Side-chain swaps in a minibinder for an acyl carrier protein

The target is an acyl carrier protein from Streptomyces.

Target sequence: MTETEQLLAAMWQRILDVDEVDSESNFFEYGGNSMDAFRIANMIKETFDVYVPMKSIMTLSTLGSLASAIDAERAAANHPAPDGTVVTEW

Starting binder sequence: SLPKKERIELADLLIGFVKKIIKDLKKELKKADKKEKKKIKKYIKVAKKVLKDLKKYKKNPKFPFDVDKFDFDEDYGAQRWLKYNLDFVFN

Modelled complex:
Amino acid sequence: MTETEQLLAAMWQRILDVDEVDSESNFFEYGGNSMDAFRIANMIKETFDVYVPMKSIMTLSTLGSLASAIDAERAAANHPAPDGTVVTEW
Amino acid sequence: SLPKKERIELADLLIGFVKKIIKDLKKELKKADKKEKKKIKKYIKVAKKVLKDLKKYKKNPKFPFDVDKFDFDEDYGAQRWLKYNLDFVFN
């Protein structure tokens, strides 16, 4: 698992009250709801300093897919659009 | 839109988070140059209007929350996040 996946797994373990989380773990199969998605979005902002909407957490429902989206948003935030850089959108 | 029960619960959590957004924007305002200060002051004003309407919704959930009346700058992360979450919850 990537560093982002490891940190995100700890968030899911805490919020969803589950012991084992890996890259293929599914948010809804662990009983995740919209309140959980909001809490996770808040923790993502605190941990990674990026804004990920609740909708993304609920639609990118595996740990791996969400971690990839976080990494993409971090890359866009750390490289503000200098000349010729493509802006990534959600 | 989400079920009414979830909208009411999320409205309460969103109030707390919008307060954090305003606090963060005030910190950014202190560090910003003249050009950015004007933009950040505008974003604080929008966030305060959202906060006011969320509190009104919490008091009387039969009052509809109108996401579309706010002028969000979707190029700014906190503004885009706020728009998308409000759309998801209320629209």
């Amino acid at each position: 698992m990537t560093e982002t996946e490891q940190l995100l797994a700890a968030m899911w373990q805490r919020i969803l009250d589950v012991d084992e989380v890996d890259s293929e773990s599914n948010f809804f199969e662990y009983g995740g709801n919209s309140m959980d998605a909001f809490r996770i979005a808040n923790m993502i902002k605190e941990t990674f300093d990026v804004y990920v909407p609740m909708k993304s957490i609920m639609t990118l429902s595996t740990l791996g897919s969400l971690a990839s989206a976080i990494d993409a948003e971090r890359a866009a935030a750390n490289h503000p659009a200098p000349d010729g850089t493509v802006v990534t959108e959600w | 839109s989400l079920p009414k029960k979830e909208r009411i619960e999320l409205a309460d959590l969103l109030i707390g988070f919008v307060k954090k957004i305003i606090k963060d924007l005030k910190k950014e305002l202190k560090k910003a140059d003249k050009k950015e200060k004007k933009k950040i002051k505008k974003y604080i004003k929008v966030a305060k209007k959202v906060l006011k309407d969320l509190k009104k919704y919490k008091k009387n959930p039969k009052f509809p929350f109108d996401v579309d009346k706010f002028d969000f700058d979707e190029d700014y992360g906190a503004q885009r996040w706020l728009k998308y979450n409000l759309d998801f919850v209320f629209n």

Every structure here is computed, and every statement about binding is inferred from those structures rather than measured.

Against the target, changing the binder's phenylalanine 17 to leucine and tyrosine 84 to glutamate makes for a far better predicted binder. In helix 1, Phe17 reaches the target's Phe38, Asn42 and Tyr51, whereas Leu17 keeps only Phe38. In helix 3, Glu84 meets target Pro53 as the tyrosine did. The binder repositions, and its Trp81 leaves Phe38 for the target's Ala41, Lys45 and Pro53. The smaller leucine may make room for this, but neither swap can be credited alone. This mutant becomes the running best.

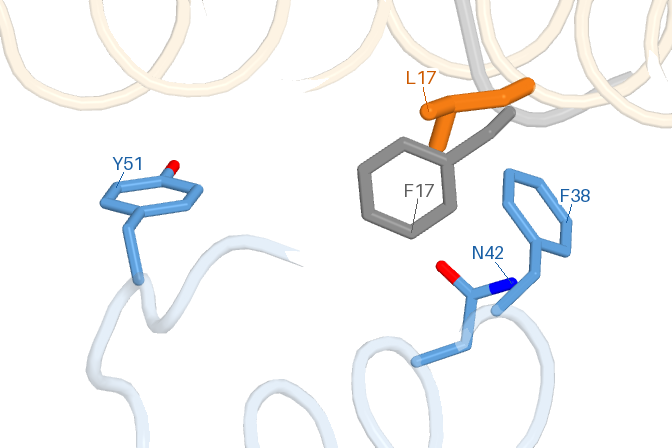
Phenylalanine 17 to leucine, with the old side chain gray, the new one orange, and target Phe38, Asn42 and Tyr51 blue. The close-ups each come from a single predicted structure, whose polar contacts are dashed; only those that persist from model to model count as bonds in the text.

It would seem that swapping phenylalanine 70 to tyrosine leaves predicted affinity far lower. Neither version of this binder loop residue keeps in contact with the target, yet the binder moves and its Val89 loses target Met54. The added hydroxyl might disturb the binder's own fold, though the contacts do not establish a cause. The swap is dropped.

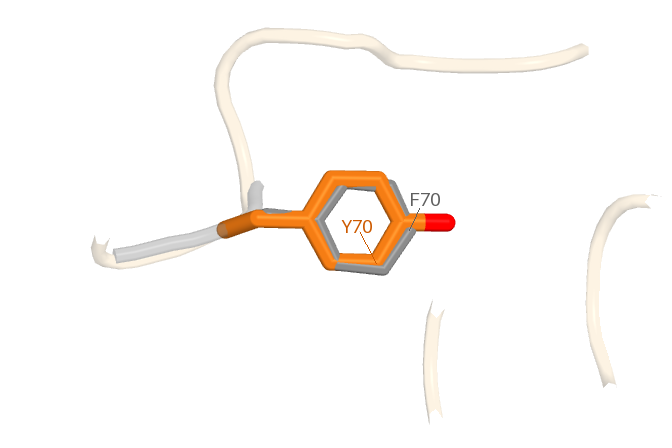
Phenylalanine 70 to tyrosine, with the old binder laid onto the new pose and no target residue close enough to draw.

Modelled binding with tryptophan 81 changed to asparagine worsens. From helix 3, the tryptophan lies against the target's Ala41, Lys45, Tyr51 and Pro53 and hydrogen bonds to the backbone of Val52. Asparagine retains only Tyr51, probably being too short to cover this surface or reach that backbone. Trp81 stays.

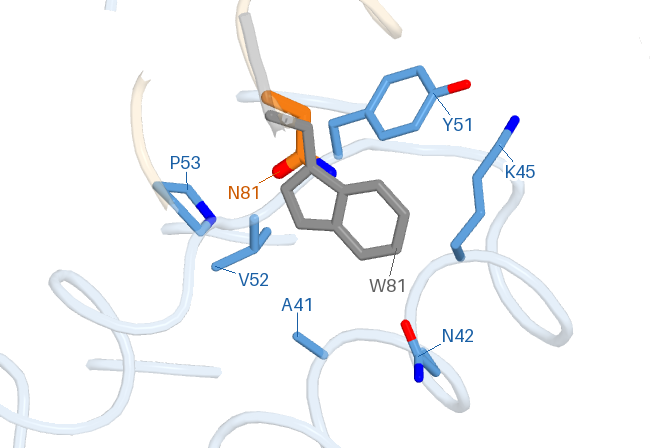
Tryptophan 81 to asparagine, with target Ala41, Asn42, Lys45, Tyr51, Val52 and Pro53.

Against the target, swapping glutamate 84 to aspartate makes for an essentially unchanged binder in the prediction. Both acids rest against target Pro53 from helix 3, so the extra methylene of glutamate appears to matter little. The running best keeps Glu84.

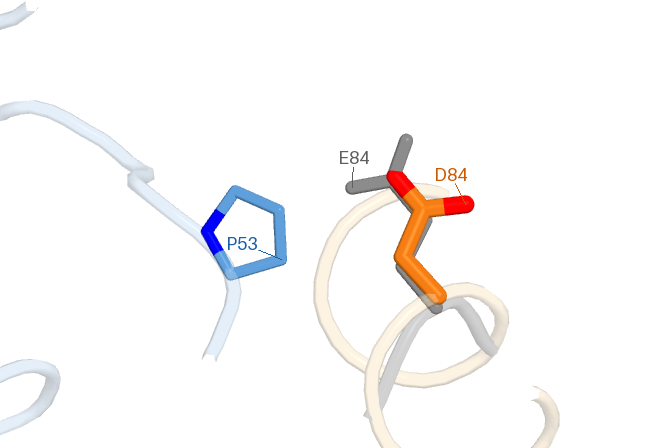
Glutamate 84 to aspartate, beside target Pro53.

It would seem that changing glycine 77 to proline leaves expected affinity about where it was. At the start of helix 3, glycine only grazes the target's Tyr51, Glu89 and Trp90. The proline ring makes fuller contact with Tyr51, but without evident benefit in this mutant, which is set aside.

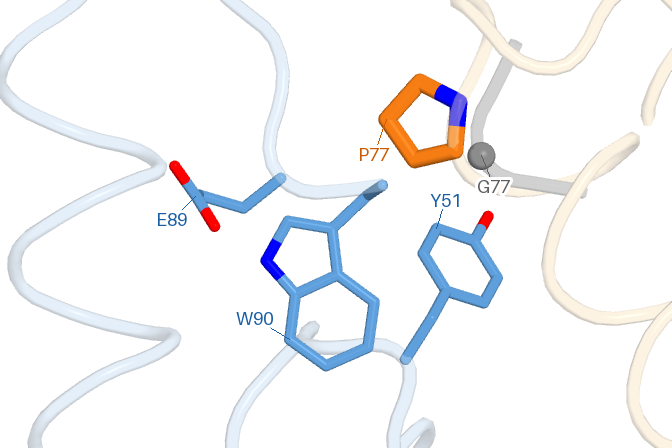
Glycine 77 to proline, with target Tyr51, Glu89 and Trp90.

Predicted binding with leucine 14 changed to phenylalanine improves. Both side chains meet target Phe38 from helix 1, and the larger aromatic ring plausibly fits more snugly against it. Elsewhere, binder Gln79 gains target Trp90, while binder Trp81 lets go of target Lys45. This mutant is the new running best.

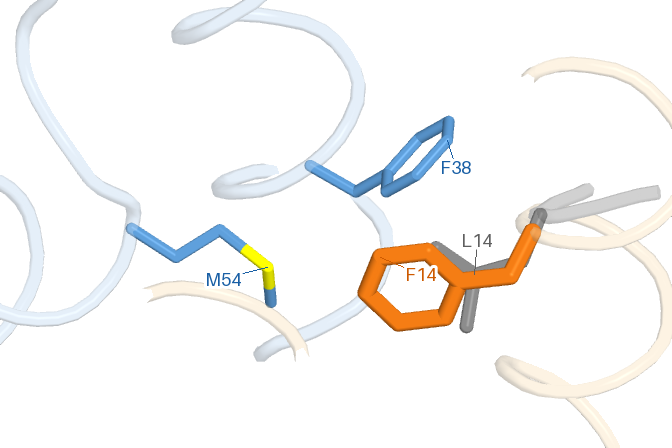
Leucine 14 to phenylalanine, with target Phe38 and Met54.

Against the target, swapping glutamate 28 to phenylalanine makes for much the same computed binder. Either residue on helix 1 touches Trp90, at the end of the target's tail. An aromatic partner might seem ideal for tryptophan, but a probably mobile tail may offer little reward for it. Glu28 remains.

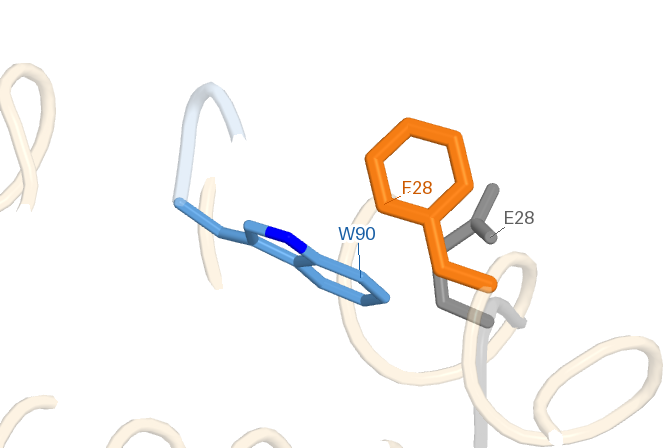
Glutamate 28 to phenylalanine, beside target Trp90.

It would seem that changing glutamine 79 to methionine leaves predicted affinity roughly where it was. The helix 3 glutamine touches target Trp90, and methionine does not. The binder shifts, and its Leu25 and Ala78 also lose Trp90, suggesting that these tail contacts contribute little. The swap is not kept.

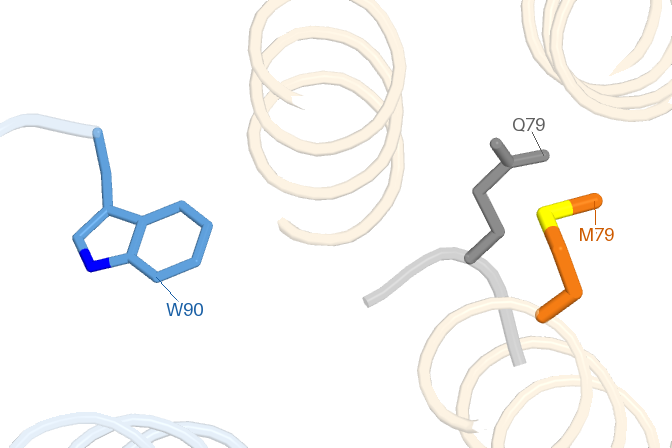
Glutamine 79 to methionine, near target Trp90.

Modelled binding with arginine 80 changed to leucine and phenylalanine 88 to leucine worsens sharply. Both lie in helix 3. Arg80 has no lasting target contact, whereas Phe88 sits against the target's Met54, Lys55 and Met58. The mutant cannot be placed reliably on the target, so its contacts are unknown. Losing a broad ring beside the methionines is a likely cause, although the swap at 80 may contribute. Both are discarded.

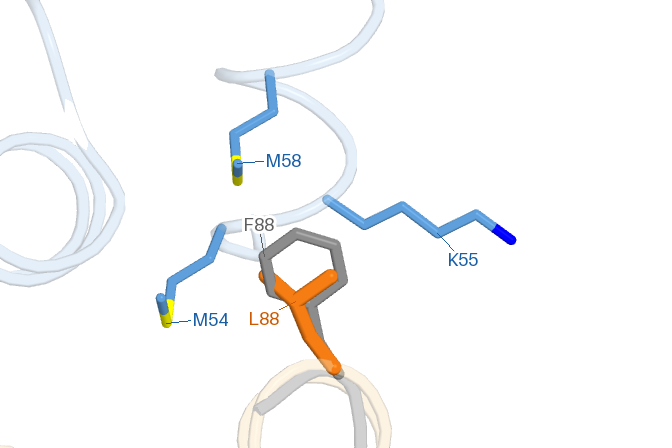
Phenylalanine 88 to leucine, with target Met54, Lys55 and Met58.

Against the target, swapping glutamate 6 to threonine makes for a much worse predicted binder. Early in helix 1, glutamate hydrogen bonds to target Ser34, which the shorter threonine only brushes. Binder Leu10 also loses Ser34, and binder Leu25 and Gln79 lose target Trp90. The hydrogen bond may hold this end of the helix in place, and Glu6 is retained.

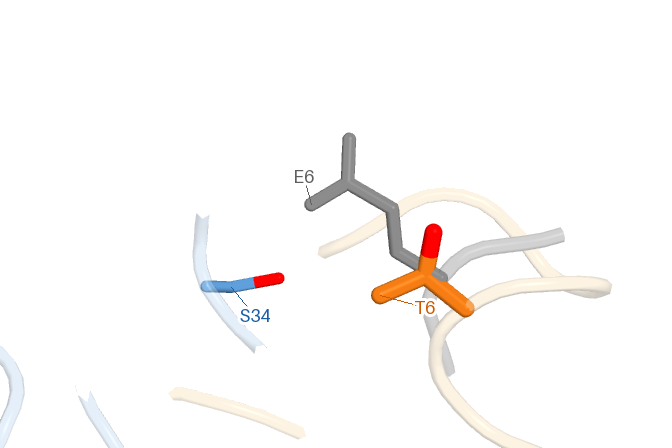
Glutamate 6 to threonine, beside target Ser34.

It would seem that changing leucine 25 to arginine leaves computed affinity near where it was. The helix 1 leucine touches target Trp90, while arginine finds no stable partner on the target. Binder Gln79 loses Trp90 too, but binder Lys39 picks it up, and binder Leu2 and Glu6 gain the target's Ser34 and Met35, respectively. These exchanges may offset one another. The running best stands.

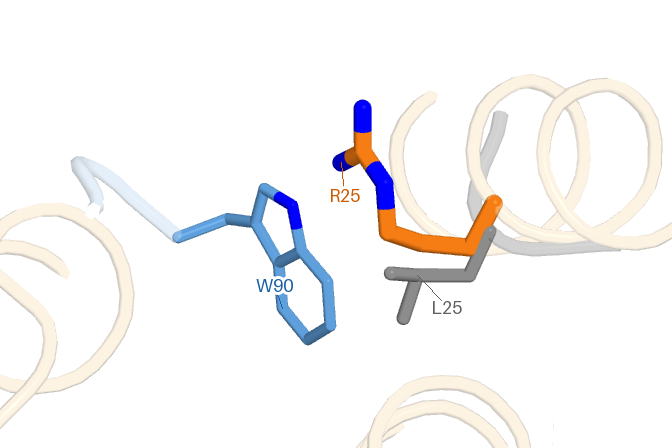
Leucine 25 to arginine, near target Trp90.

Predicted binding with glutamate 36 changed to proline and phenylalanine 88 to arginine worsens greatly. Glu36, in helix 2, has no persistent target contact, and Phe88 covers the target's Met54, Lys55 and Met58. No trustworthy arrangement emerges for the mutant. Arginine would bring positive charge to a largely nonpolar patch beside a lysine, but proline could also disrupt helix 2, so the blame cannot be assigned. Neither swap is kept.

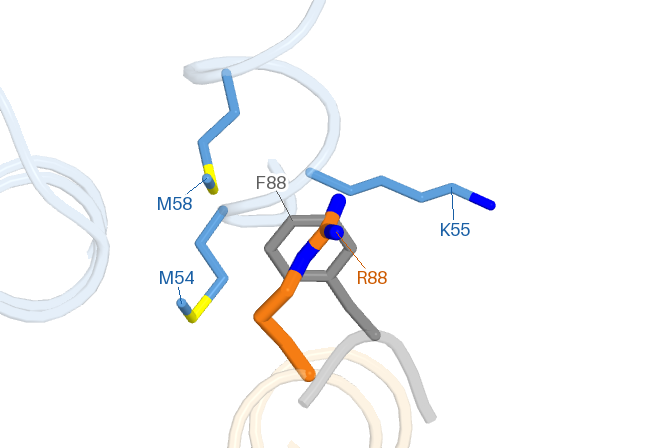
Phenylalanine 88 to arginine, with target Met54, Lys55 and Met58.

Against the target, swapping leucine 10 to histidine and alanine 78 to leucine makes for a far worse modelled binder. In helix 1, His10 keeps the leucine's contacts with the target's Ser34, Met35, Phe38 and Met54 and adds a hydrogen bond to Ser34. In helix 3, Leu78 keeps target Tyr51 but loses the alanine's contacts with Glu89 and Trp90. Burying a polar ring among greasy residues may cost more than the hydrogen bond repays, or Leu78 may be too bulky. Both swaps are dropped.

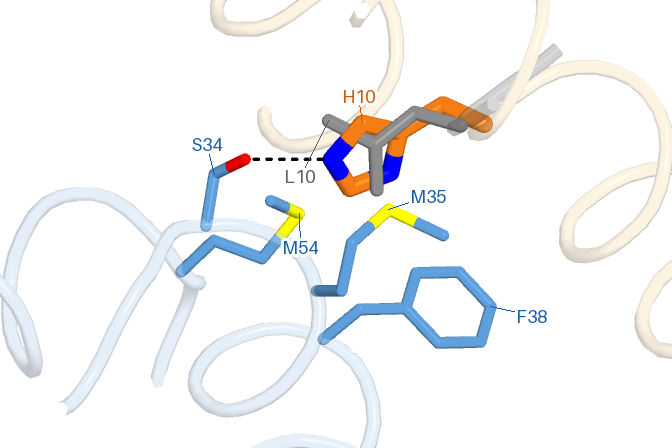
Leucine 10 to histidine, with target Ser34, Met35, Phe38 and Met54.

It would seem that changing glycine 77 to proline, now with Phe14 in the binder, leaves predicted affinity higher. Again, a glancing touch on target Tyr51 becomes a fuller contact. This time the binder's Glu28, Trp81 and Leu82 also gain the target's Thr88, Lys45 and Trp90, respectively. Proline suits the first turn of a helix and may stiffen it. Since the same swap was neutral earlier, any benefit appears to depend on the surrounding design. This mutant becomes the running best.

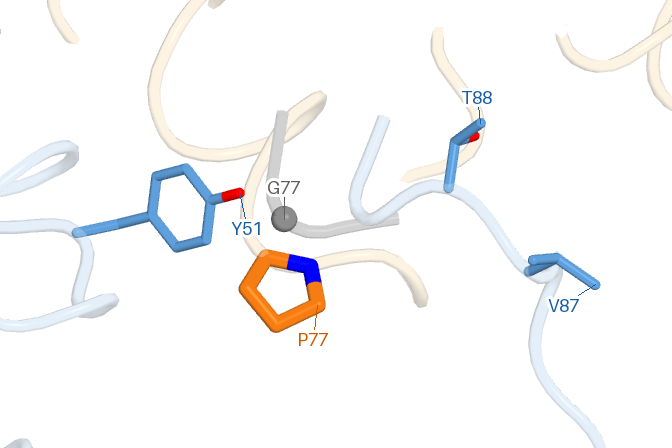
Glycine 77 to proline, with target Tyr51, Val87 and Thr88.

Computed binding with leucine 13 changed to phenylalanine and glutamate 28 to arginine holds. Both are in helix 1. Phe13 keeps the target's Met35 and Phe38 and adds Arg39. Arg28 gives up target Thr88 for a salt bridge with Glu89 and a hydrogen bond to the Trp90 backbone. Exposed polar contacts compete with water, which may explain why the pair brings no clear gain. Neither is carried forward.

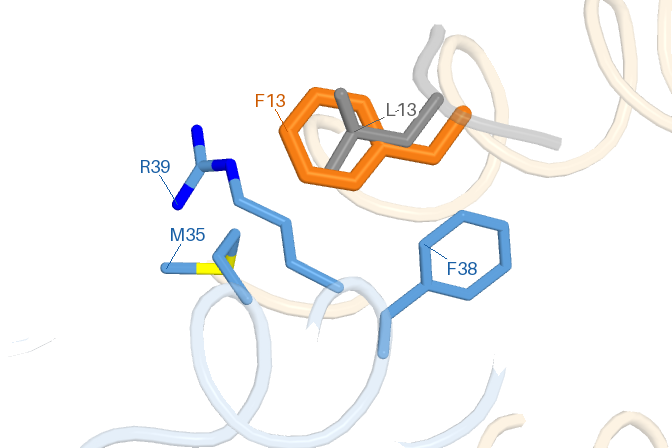
Leucine 13 to phenylalanine, with target Met35, Phe38 and Arg39.

Against the target, swapping leucine 17 to valine makes for a roughly unchanged predicted binder. Valine keeps target Phe38 and adds Asn42. The binder settles differently, its Lys20 forming a salt bridge with target Glu46 while contacts with the tail are reshuffled. Either aliphatic side chain seems adequate at this helix 1 position, and Leu17 stays.

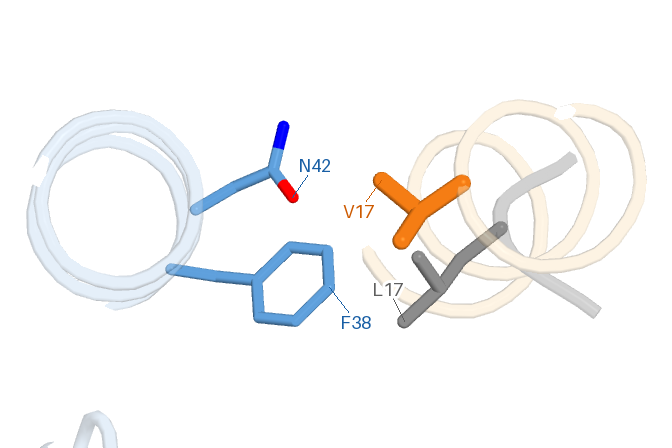
Leucine 17 to valine, with target Phe38 and Asn42.

It would seem that changing leucine 82 to aspartate leaves expected affinity about where it was. This helix 3 position loses target Trp90, as do the binder's Ile21 and Leu25. Binder Ile40 takes up Trp90 instead, and binder Tyr76 meets target Thr88 and Glu89. The tail apparently accepts alternative partners, and the running best is unaltered.

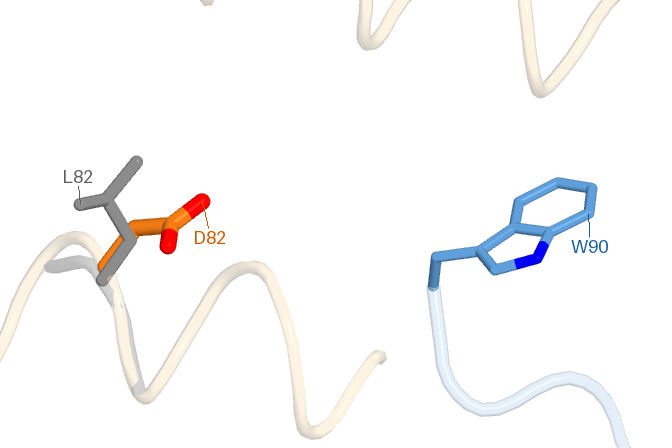
Leucine 82 to aspartate, near target Trp90.

Modelled binding with tryptophan 81 changed to tyrosine worsens. Tyrosine keeps the target's Tyr51 and Val52 and adds Pro53, but loses Ala41, Asn42, Lys45 and the hydrogen bond to the Val52 backbone, and the binder shifts. Together with the asparagine mutant, this suggests that the site needs the breadth and well-placed NH of the indole ring. Trp81 is kept.

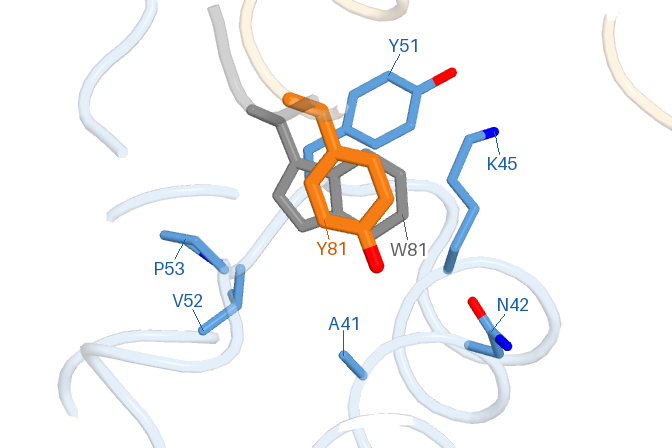
Tryptophan 81 to tyrosine, with target Ala41, Asn42, Lys45, Tyr51, Val52 and Pro53.

Against the target, swapping leucine 13 to methionine makes for about the same predicted binder. Like phenylalanine before it, methionine keeps the target's Met35 and Phe38 and extends to Arg39, while binder Trp81 loses target Lys45. The extra reach from helix 1 seems to add little, and Leu13 remains.

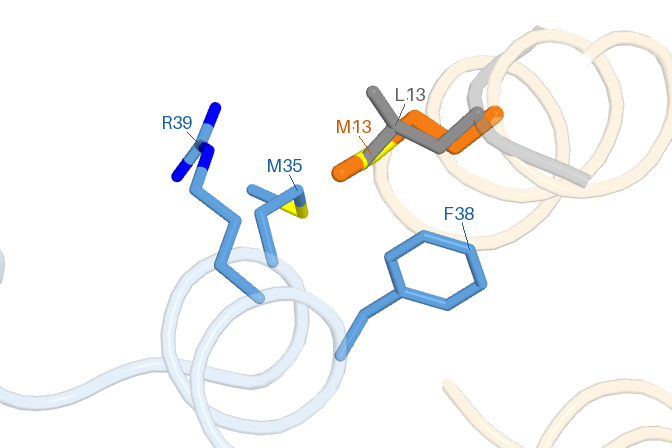
Leucine 13 to methionine, with target Met35, Phe38 and Arg39.

The best design overall carries leucine 14 to phenylalanine, phenylalanine 17 to leucine, glycine 77 to proline and tyrosine 84 to glutamate. It is predicted to bind far better than the starting design, with a confidently modelled interface.

Final binder sequence: SLPKKERIELADLFIGLVKKIIKDLKKELKKADKKEKKKIKKYIKVAKKVLKDLKKYKKNPKFPFDVDKFDFDEDYPAQRWLKENLDFVFN

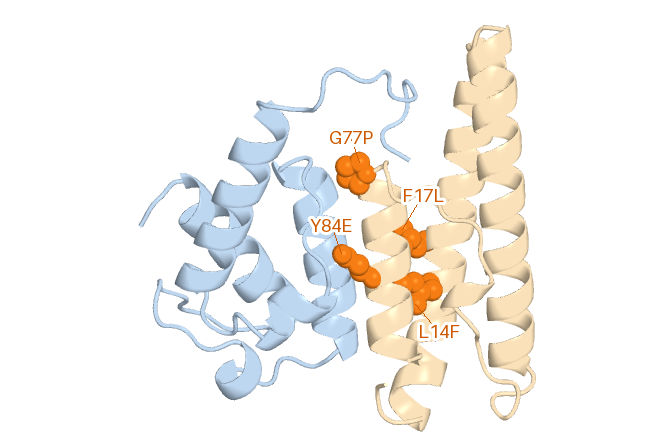
The final complex, with the target pale blue, the binder pale orange and the side chains that differ from the start as orange spheres.

The predictions favor a binder whose helix 1 presents a nonpolar face to the target's Met35 and Phe38. That face has leucine at 10, phenylalanine at 14 and an aliphatic residue at 17, while position 13 accepts several hydrophobic side chains. At its edge, Glu6 supplies a hydrogen bond to target Ser34.

In helix 3, they favor tryptophan at 81, spanning the target from Ala41 and Lys45 to Tyr51 and bonding to the Val52 backbone. Proline at 77 suits target Tyr51 once Phe14 is present, and either acid serves at 84. Around target Met54, binder Asn85 hydrogen bonds to the backbone, though it is never varied, and Phe88 appears important, though it is only replaced alongside other swaps.

The predictions argue against shrinking Trp81, shortening Glu6 to threonine and adding a hydroxyl to Phe70. More tentatively, they discourage replacing Phe88, putting a polar residue at 10 or adding bulk at 78. Swaps facing the target's tail around Trp90 mostly trade contacts without changing predicted affinity.